# Interface mutations in a minibinder against a fibronectin type-III domain-containing protein

The starting design is a helical minibinder of 92 residues that rests its first and third helices against strands and loops of the target, a fibronectin type-III domain-containing protein from an Acidobacteriota bacterium. All structures and binding outcomes here are computed predictions, and none comes from an experiment.

Target sequence: MSRVDQGKSGELLVKVTPVQRARHYEIRYGALGTGGTPATTFGSTAIASAQKAASVDNLTPGTTYTFQVRAYGKLGFTEWSNPVQRMCI

Starting design: NPVNNFVAILIRFRRKLENAREEFRRLGDVSERTIRALKRSIESLRREFREFLRRHPSDEEVAEHADTLTDTIADQREFVEALERKVRRARQ

In silico complex, binder last:
């Protein structure tokens, strides 16, 4: 997992650190609750490679999201990364 | 993004396959219904890939990833067949 940057309003951009021998990646994300309580519902998206930042849109401005990434390769999935949090504007 | 959408389809299939592999590891068996469903799904996925390529004949990003997607689908197909062989051997 690398970092999460602000895109357009309602969009966060996830820059994934490449993993050796990975073919594709899966990103999961969820909204934190009031006061930073843990996310309980997660969405996901997939990306073909880590070359470009992944756009995650339709997010709520003012809400903080947690993001995790795992790589997908010939032998399967890696573990989920340590989470990264960012407020969407 | 068409390529990322197709990758999501590949990942969804792989999760089903991994669930079946885990079931075999835990129980030493996987139902015949599950094996047949995996075989139908991988063949459907192969047809979907051909249609995906036809719909995007001049897309540079599709062309960039086509070989990797092909290899991934072939690997997943081989893994379904290998699981089927393991299940049949365990039932002898």
């Amino acid at each position: 997992m690398s970092r999460v940057d602000q895109g357009k309003s309602g969009e966060l951009l996830v820059k994934v650190t490449p993993v050796q021998r990975a073919r594709h990646y899966e990103i999961r994300y969820g909204a934190l609750g009031t006061g930073g309580t843990p996310a309980t519902t997660f969405g996901s998206t997939a990306i073909a490679s880590a070359q470009k930042a992944a756009s995650v849109d339709n997010l709520t401005p003012g809400t903080t999201y947690t993001f995790q990434v795992r790589a997908y390769g010939k032998l399967g999935f890696t573990e989920w990364s340590n989470p990264v949090q960012r407020m969407c504007i | 993004n068409p390529v990322n959408n197709f990758v999501a389809i590949l990942i969804r299939f792989r999760r089903k396959l991994e669930n079946a592999r885990e079931e075999f590891r835990r129980l030493g068996d996987v139902s015949e219904r599950t094996i047949r469903a995996l075989k139908r799904s991988i063949e459907s996925l192969r047809r979907e890939f051909r249609e995906f390529l036809r719909r995007h004949p001049s897309d540079e990003e599709v062309a960039e990833h086509a070989d990797t997607l092909t290899d991934t689908i072939a690997d997943q197909r081989e893994f379904v067949e290998a699981l089927e062989r393991k299940v049949r051997r365990a039932r002898q």

On binder helix 1, Asn4 and Val7 lie against the target's Ala46 to Ala48 stretch, while Ile11 and Arg14 meet its Tyr72 and Phe77. Helix 3 contributes polar contacts with target Arg23 and Tyr72. Each trial mutates the template, meaning the best design so far, and is compared with it. Only an improvement replaces the template.

## Trial 1: L10A+R14L+R15Q

L10A+R14L+R15Q is predicted to be harmful. Binder Leu14 still lies against target Tyr72 and Phe77 but cannot make the arginine's hydrogen bonds to Tyr72 and the Leu75 backbone. Binder Gln15 trades a salt bridge with target Glu26 for a hydrogen bond to Arg70, and the shortened position 10 makes no lasting contact. Any of these changes could contribute.

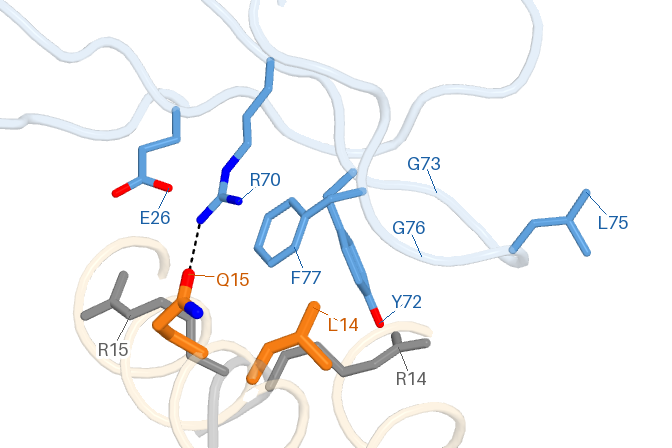
R14L and R15Q near target Glu26, Arg70, Tyr72 and Phe77, with old side chains gray, new ones orange and target residues blue. Each close-up shows one of several predicted models, with close polar atoms joined by dashes; some don't hold up in repeat predictions, and the text doesn't count them.

## Trial 2: N4I

N4I is predicted to be severely damaging, and the binder can no longer be placed reliably. Binder Asn4 hydrogen-bonds to the backbone of target Ala48 while touching Ala46 and Ile47. Isoleucine has no polar side-chain group, so it probably removes an anchor.

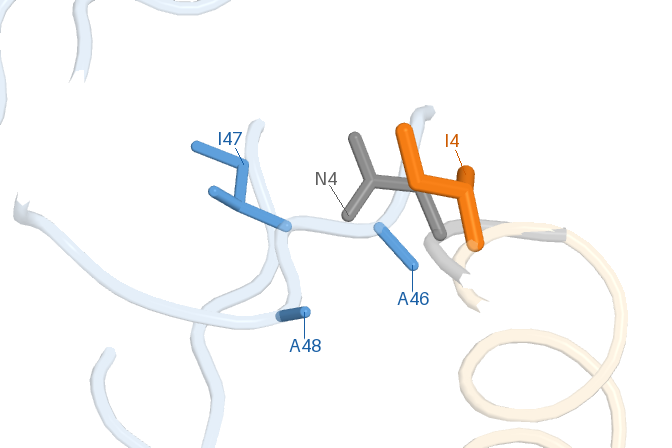
N4I beside target Ala46, Ile47 and Ala48.

## Trial 3: N4E+V7L+I11L

The combination N4E+V7L+I11L is predicted to be very harmful, leaving no dependable binding geometry. Glutamate cannot donate a hydrogen bond as binder Asn4 can, and the leucines reshape the surface facing target His24, Ala46 and Phe77. These effects cannot be separated here.

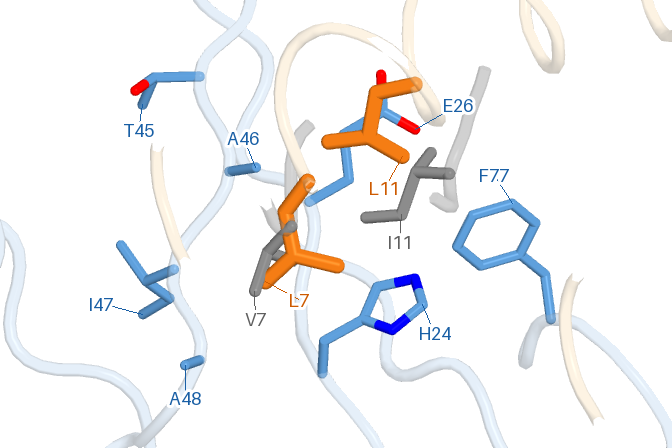
I11L and V7L near target His24, Glu26, Ala46 and Phe77.

## Trial 4: T72Q+Q76M

T72Q+Q76M is predicted to be highly damaging, and the binder's position becomes uncertain. In the template, binder Thr72 and Gln76 hydrogen-bond to target Arg23 and Tyr72, respectively. Lengthening one side chain and making the other nonpolar may unseat helix 3.

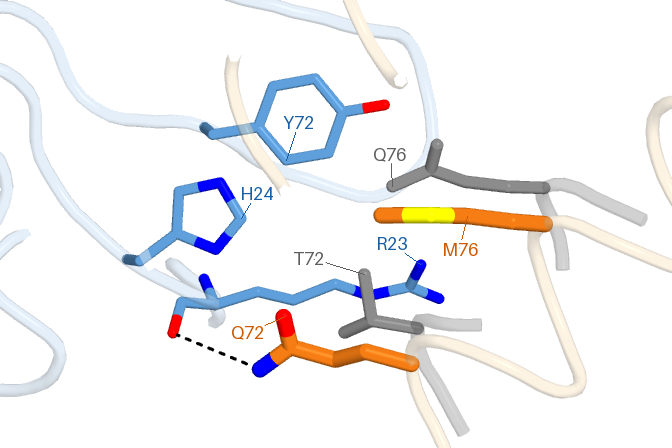
T72Q and Q76M with target Arg23, His24 and Tyr72.

## Trial 5: A8L+R15N+E64D

A8L+R15N+E64D is predicted to be harmless but offers no gain, so it is not kept. Binder Leu8 adds packing against target Thr45 and Ala46, perhaps offsetting the salt bridge to Glu26 lost at binder position 15. Binder residue 64 stays off the interface.

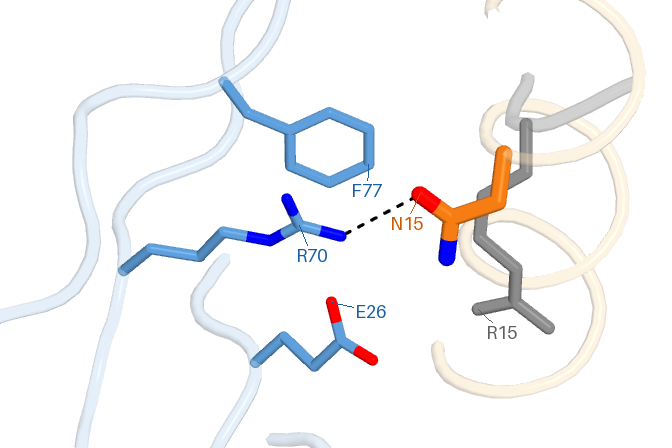
R15N among target Glu26, Arg70 and Phe77.

## Trial 6: L10F

L10F is predicted to be helpful and enters the template. Binder Leu10 only grazes target His24, whereas phenylalanine lies against both His24 and Tyr72. Contact with these rings plausibly outweighs losses elsewhere, including the hydrogen bond from binder Arg14 to the target's Leu75 backbone.

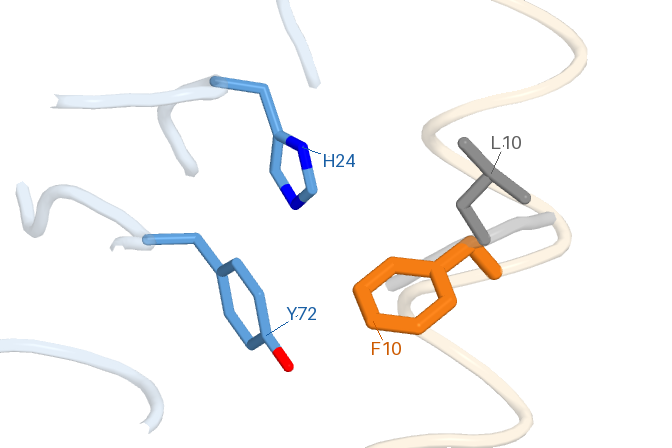
L10F beside target His24 and Tyr72.

## Trial 7: I11F+R14G

I11F+R14G is predicted to be damaging. Binder Phe11 reaches further than isoleucine, adding target His24, Tyr25, Ala46 and Tyr72. However, binder Gly14 gives up the hydrogen bond to target Tyr72, and binder Phe10 loses its packing with target His24. The neighboring phenylalanines may compete for space.

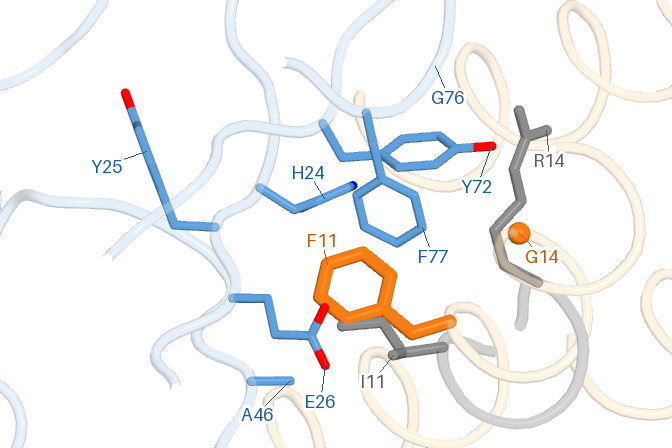
I11F and R14G near target His24, Ala46, Tyr72 and Phe77.

## Trial 8: N4M+F10Q

N4M+F10Q is predicted to be strongly harmful, and no trustworthy complex emerges. Methionine cannot reproduce the asparagine's bond to the target Ala48 backbone, and glutamine removes the ring that lay against target His24 and Tyr72. The outcome resembles that of N4I alone.

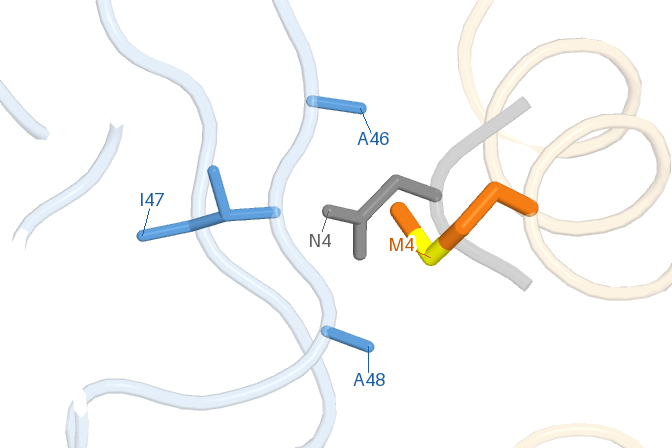
N4M next to target Ala46, Ile47 and Ala48.

## Trial 9: F10I+R14W+Q76M

F10I+R14W+Q76M is predicted to be very damaging. Binder Trp14 keeps a hydrogen bond to target Tyr72 and extends onto Gly76. Yet binder Ile10 loses steady contact, and binder Met76 no longer hydrogen-bonds to target Tyr72. The tryptophan's broader packing does not rescue the combination.

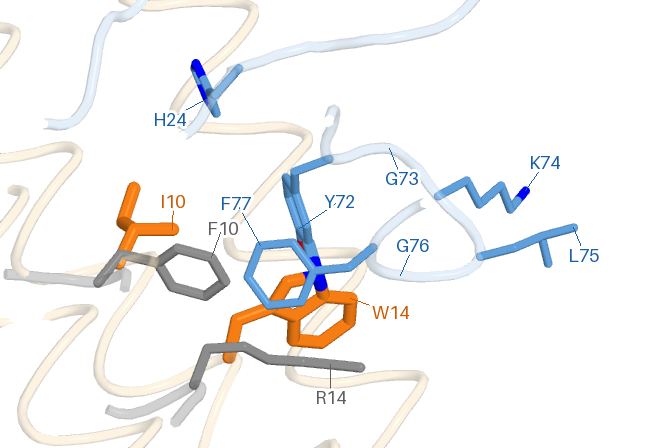
R14W and F10I with target His24, Tyr72, Gly76 and Phe77.

## Trial 10: I11L

On its own, I11L is predicted to be severely harmful. Binder Leu11 retains the isoleucine's packing with target Glu26 and Phe77 and adds Tyr72, while binder Arg15 loses a hydrogen bond to target Ser44. These modest changes do not explain so large a decline.

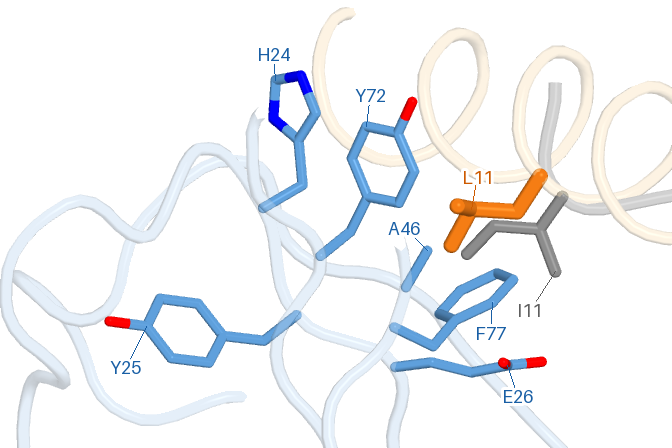
I11L among target Glu26, Ala46, Tyr72 and Phe77.

## Trial 11: F10I+R14N+H65E

F10I+R14N+H65E is predicted to be tolerated, with too little change to replace the template. Binder positions 10 and 65 loosen their contacts with target His24 and Ala48, respectively. Binder Asn14 hydrogen-bonds to target His24 instead of Tyr72, and added packing by binder Val7 and Ile11 may compensate for the losses.

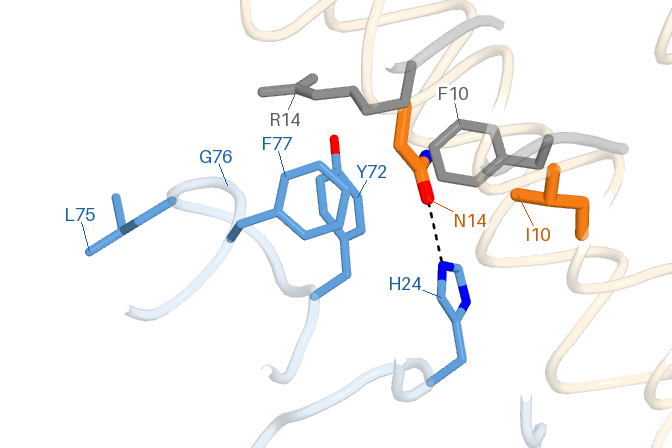
R14N and F10I near target His24, Tyr72 and Phe77.

## Trial 12: R14G+E51A

R14G+E51A is predicted to be advantageous, and both mutations are carried forward. Glycine gives up most of the arginine's contact with target Tyr72 and Phe77, but binder Ile11 and Arg15 gain packing on those rings, suggesting that helix 1 resettles. Binder Phe10 loses its packing, and position 51 on helix 2 makes no stable target contact, so the source of the gain is unclear.

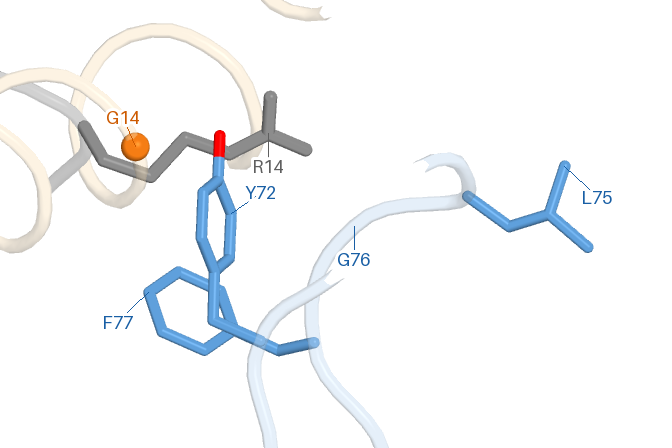
R14G beside target Tyr72, Leu75, Gly76 and Phe77.

## Trial 13: H65L

H65L is predicted to be harmful. Binder His65 rests on target Ala48, whereas leucine only brushes Ala48 and Ser49. The salt bridge from binder Asp71 to target Arg23 also disappears. The flat histidine ring may seat helix 3 against this loop better than leucine does.

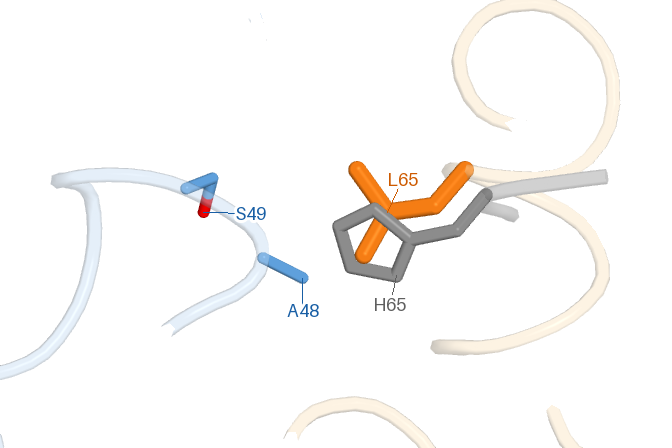
H65L next to target Ala48 and Ser49.

## Trial 14: N4T+I11Q

The pair N4T+I11Q is predicted to be highly damaging and yields no reliable placement. Threonine is polar but may be too short to bond with the target Ala48 backbone. Glutamine puts an amide where binder Ile11 made nonpolar contact with target Ala46, Tyr72 and Phe77.

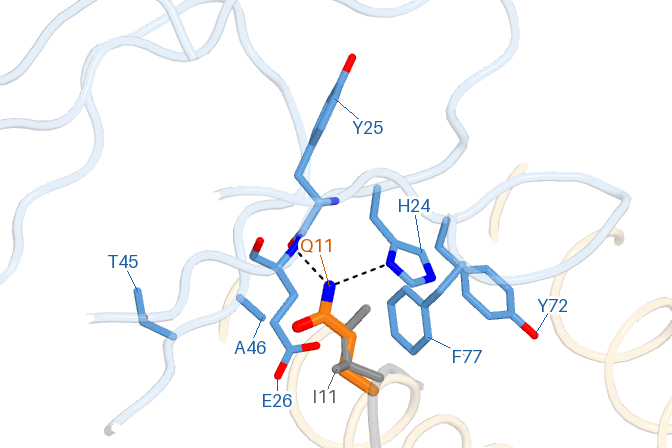
I11Q among target Glu26, Ala46, Tyr72 and Phe77.

## Trial 15: I11L+L38F+L69M

I11L+L38F+L69M is predicted to be helpful, and all three mutations join the template. Binder Leu11 keeps the isoleucine's partners, Phe38 lies off the interface on helix 2, and Met69 only skims target His24. Binder Phe10 regains target His24, and binder Glu18 hydrogen-bonds to the target Phe77 backbone. Since I11L alone is very harmful in an earlier template, its effect appears to depend on the surrounding sequence.

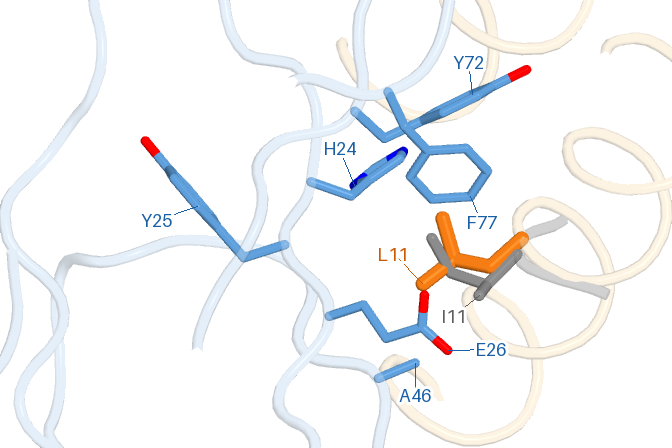
I11L with target His24, Glu26, Ala46, Tyr72 and Phe77.

## Trial 16: L11F+E78D

L11F+E78D is predicted to be harmless, and the template stands. Binder Phe11 adds contact with target His24 and Tyr25. Binder Asp78 preserves the salt bridge to target Lys74, which now also pairs with binder Asp75. The extra contacts bring no net advantage.

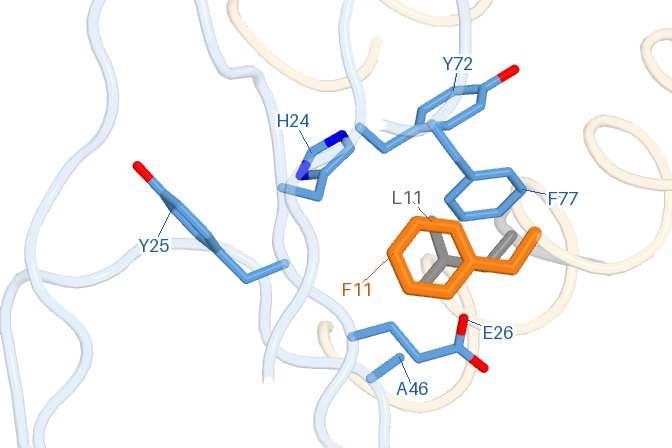
L11F near target His24, Tyr25, Tyr72 and Phe77.

## Trial 17: G14A+D71E+F79Y

G14A+D71E+F79Y is predicted to be severely damaging. Binder Ala14 gains packing with target Tyr72 and Phe77, and binder Tyr79 bonds to the target Lys74 backbone. However, binder Glu71 loses the salt bridge to target Arg23, and binder Leu11 and Arg21 lose contacts with target Ala46 and Leu75. The larger side chains may together shift the helices.

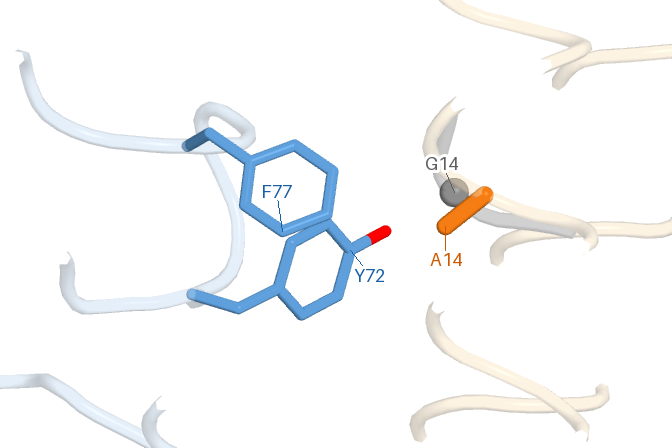
G14A beside target Tyr72 and Phe77.

## Trial 18: F10Y+L11F

F10Y+L11F is predicted to be very harmful. Binder Tyr10 adds a hydrogen bond to target His24, and binder Phe11 again spreads onto target His24 and Tyr25, but binder Glu18 loses its hold on target Phe77. Because L11F is tolerated alongside E78D, the tyrosine or its pairing with phenylalanine is the likelier cause.

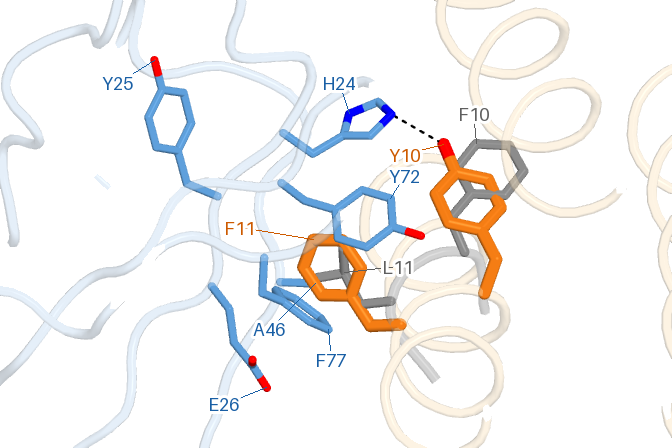
L11F and F10Y among target His24, Tyr25, Tyr72 and Phe77.

## Trial 19: R15G

R15G is predicted to be tolerated, with essentially no change, and is not adopted. Glycine removes the salt bridge with target Glu26 and most contact with Phe77. It also removes a positive charge close to target Arg70, so lost attraction and relieved repulsion may cancel.

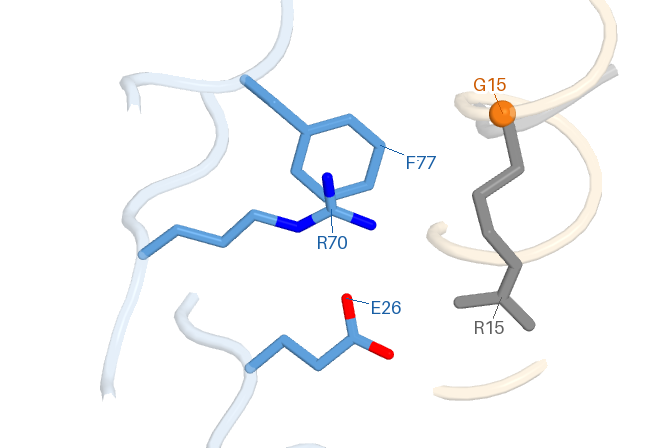
R15G near target Glu26, Arg70 and Phe77.

## Final design: L10F+I11L+R14G+L38F+E51A+L69M

The best design overall is the template from trial 15. It is predicted to be far better than the start, with a confidently modelled interface.

Final sequence: NPVNNFVAIFLRFGRKLENAREEFRRLGDVSERTIRAFKRSIESLRREFRAFLRRHPSDEEVAEHADTMTDTIADQREFVEALERKVRRARQ

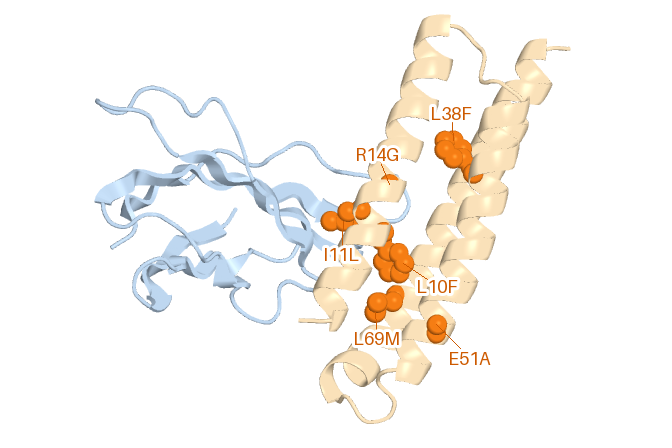
The final complex, with the target pale blue, the binder pale orange and side chains that differ from the start as orange spheres.

## What the target wants from a binder

On helix 1, the predictions favor asparagine at position 4, whose amide bonds to the target Ala48 backbone. Every design that replaces it loses a reliable placement, although only N4I tests this alone. They also favor nonpolar side chains over target His24, Ala46, Tyr72 and Phe77, namely binder Val7, Phe10 and, depending on context, isoleucine or leucine at 11. Binder Glu18 and Arg21 add backbone hydrogen bonds to the target's Leu75 to Phe77 loop. Arginine is dispensable at binder positions 14 and 15, and the best design has glycine at 14.

On helix 3, the favored surface is polar. Binder His65 meets target Ala48 and Ser49, while binder Thr72 and Gln76 hydrogen-bond to target His24 and Tyr72. The binder's acidic Asp71, Asp75 and Glu78 complement the target's basic Arg23 and Lys74.

The predictions argue against replacing binder Asn4, placing leucine at 65, pairing Tyr10 with Phe11, or enlarging positions 14, 71 and 79 together. Both combinations containing Q76M also fare very poorly. Extra contacts alone do not ensure a better predicted binder, and even a conservative mutation needs judging in the sequence that will carry it.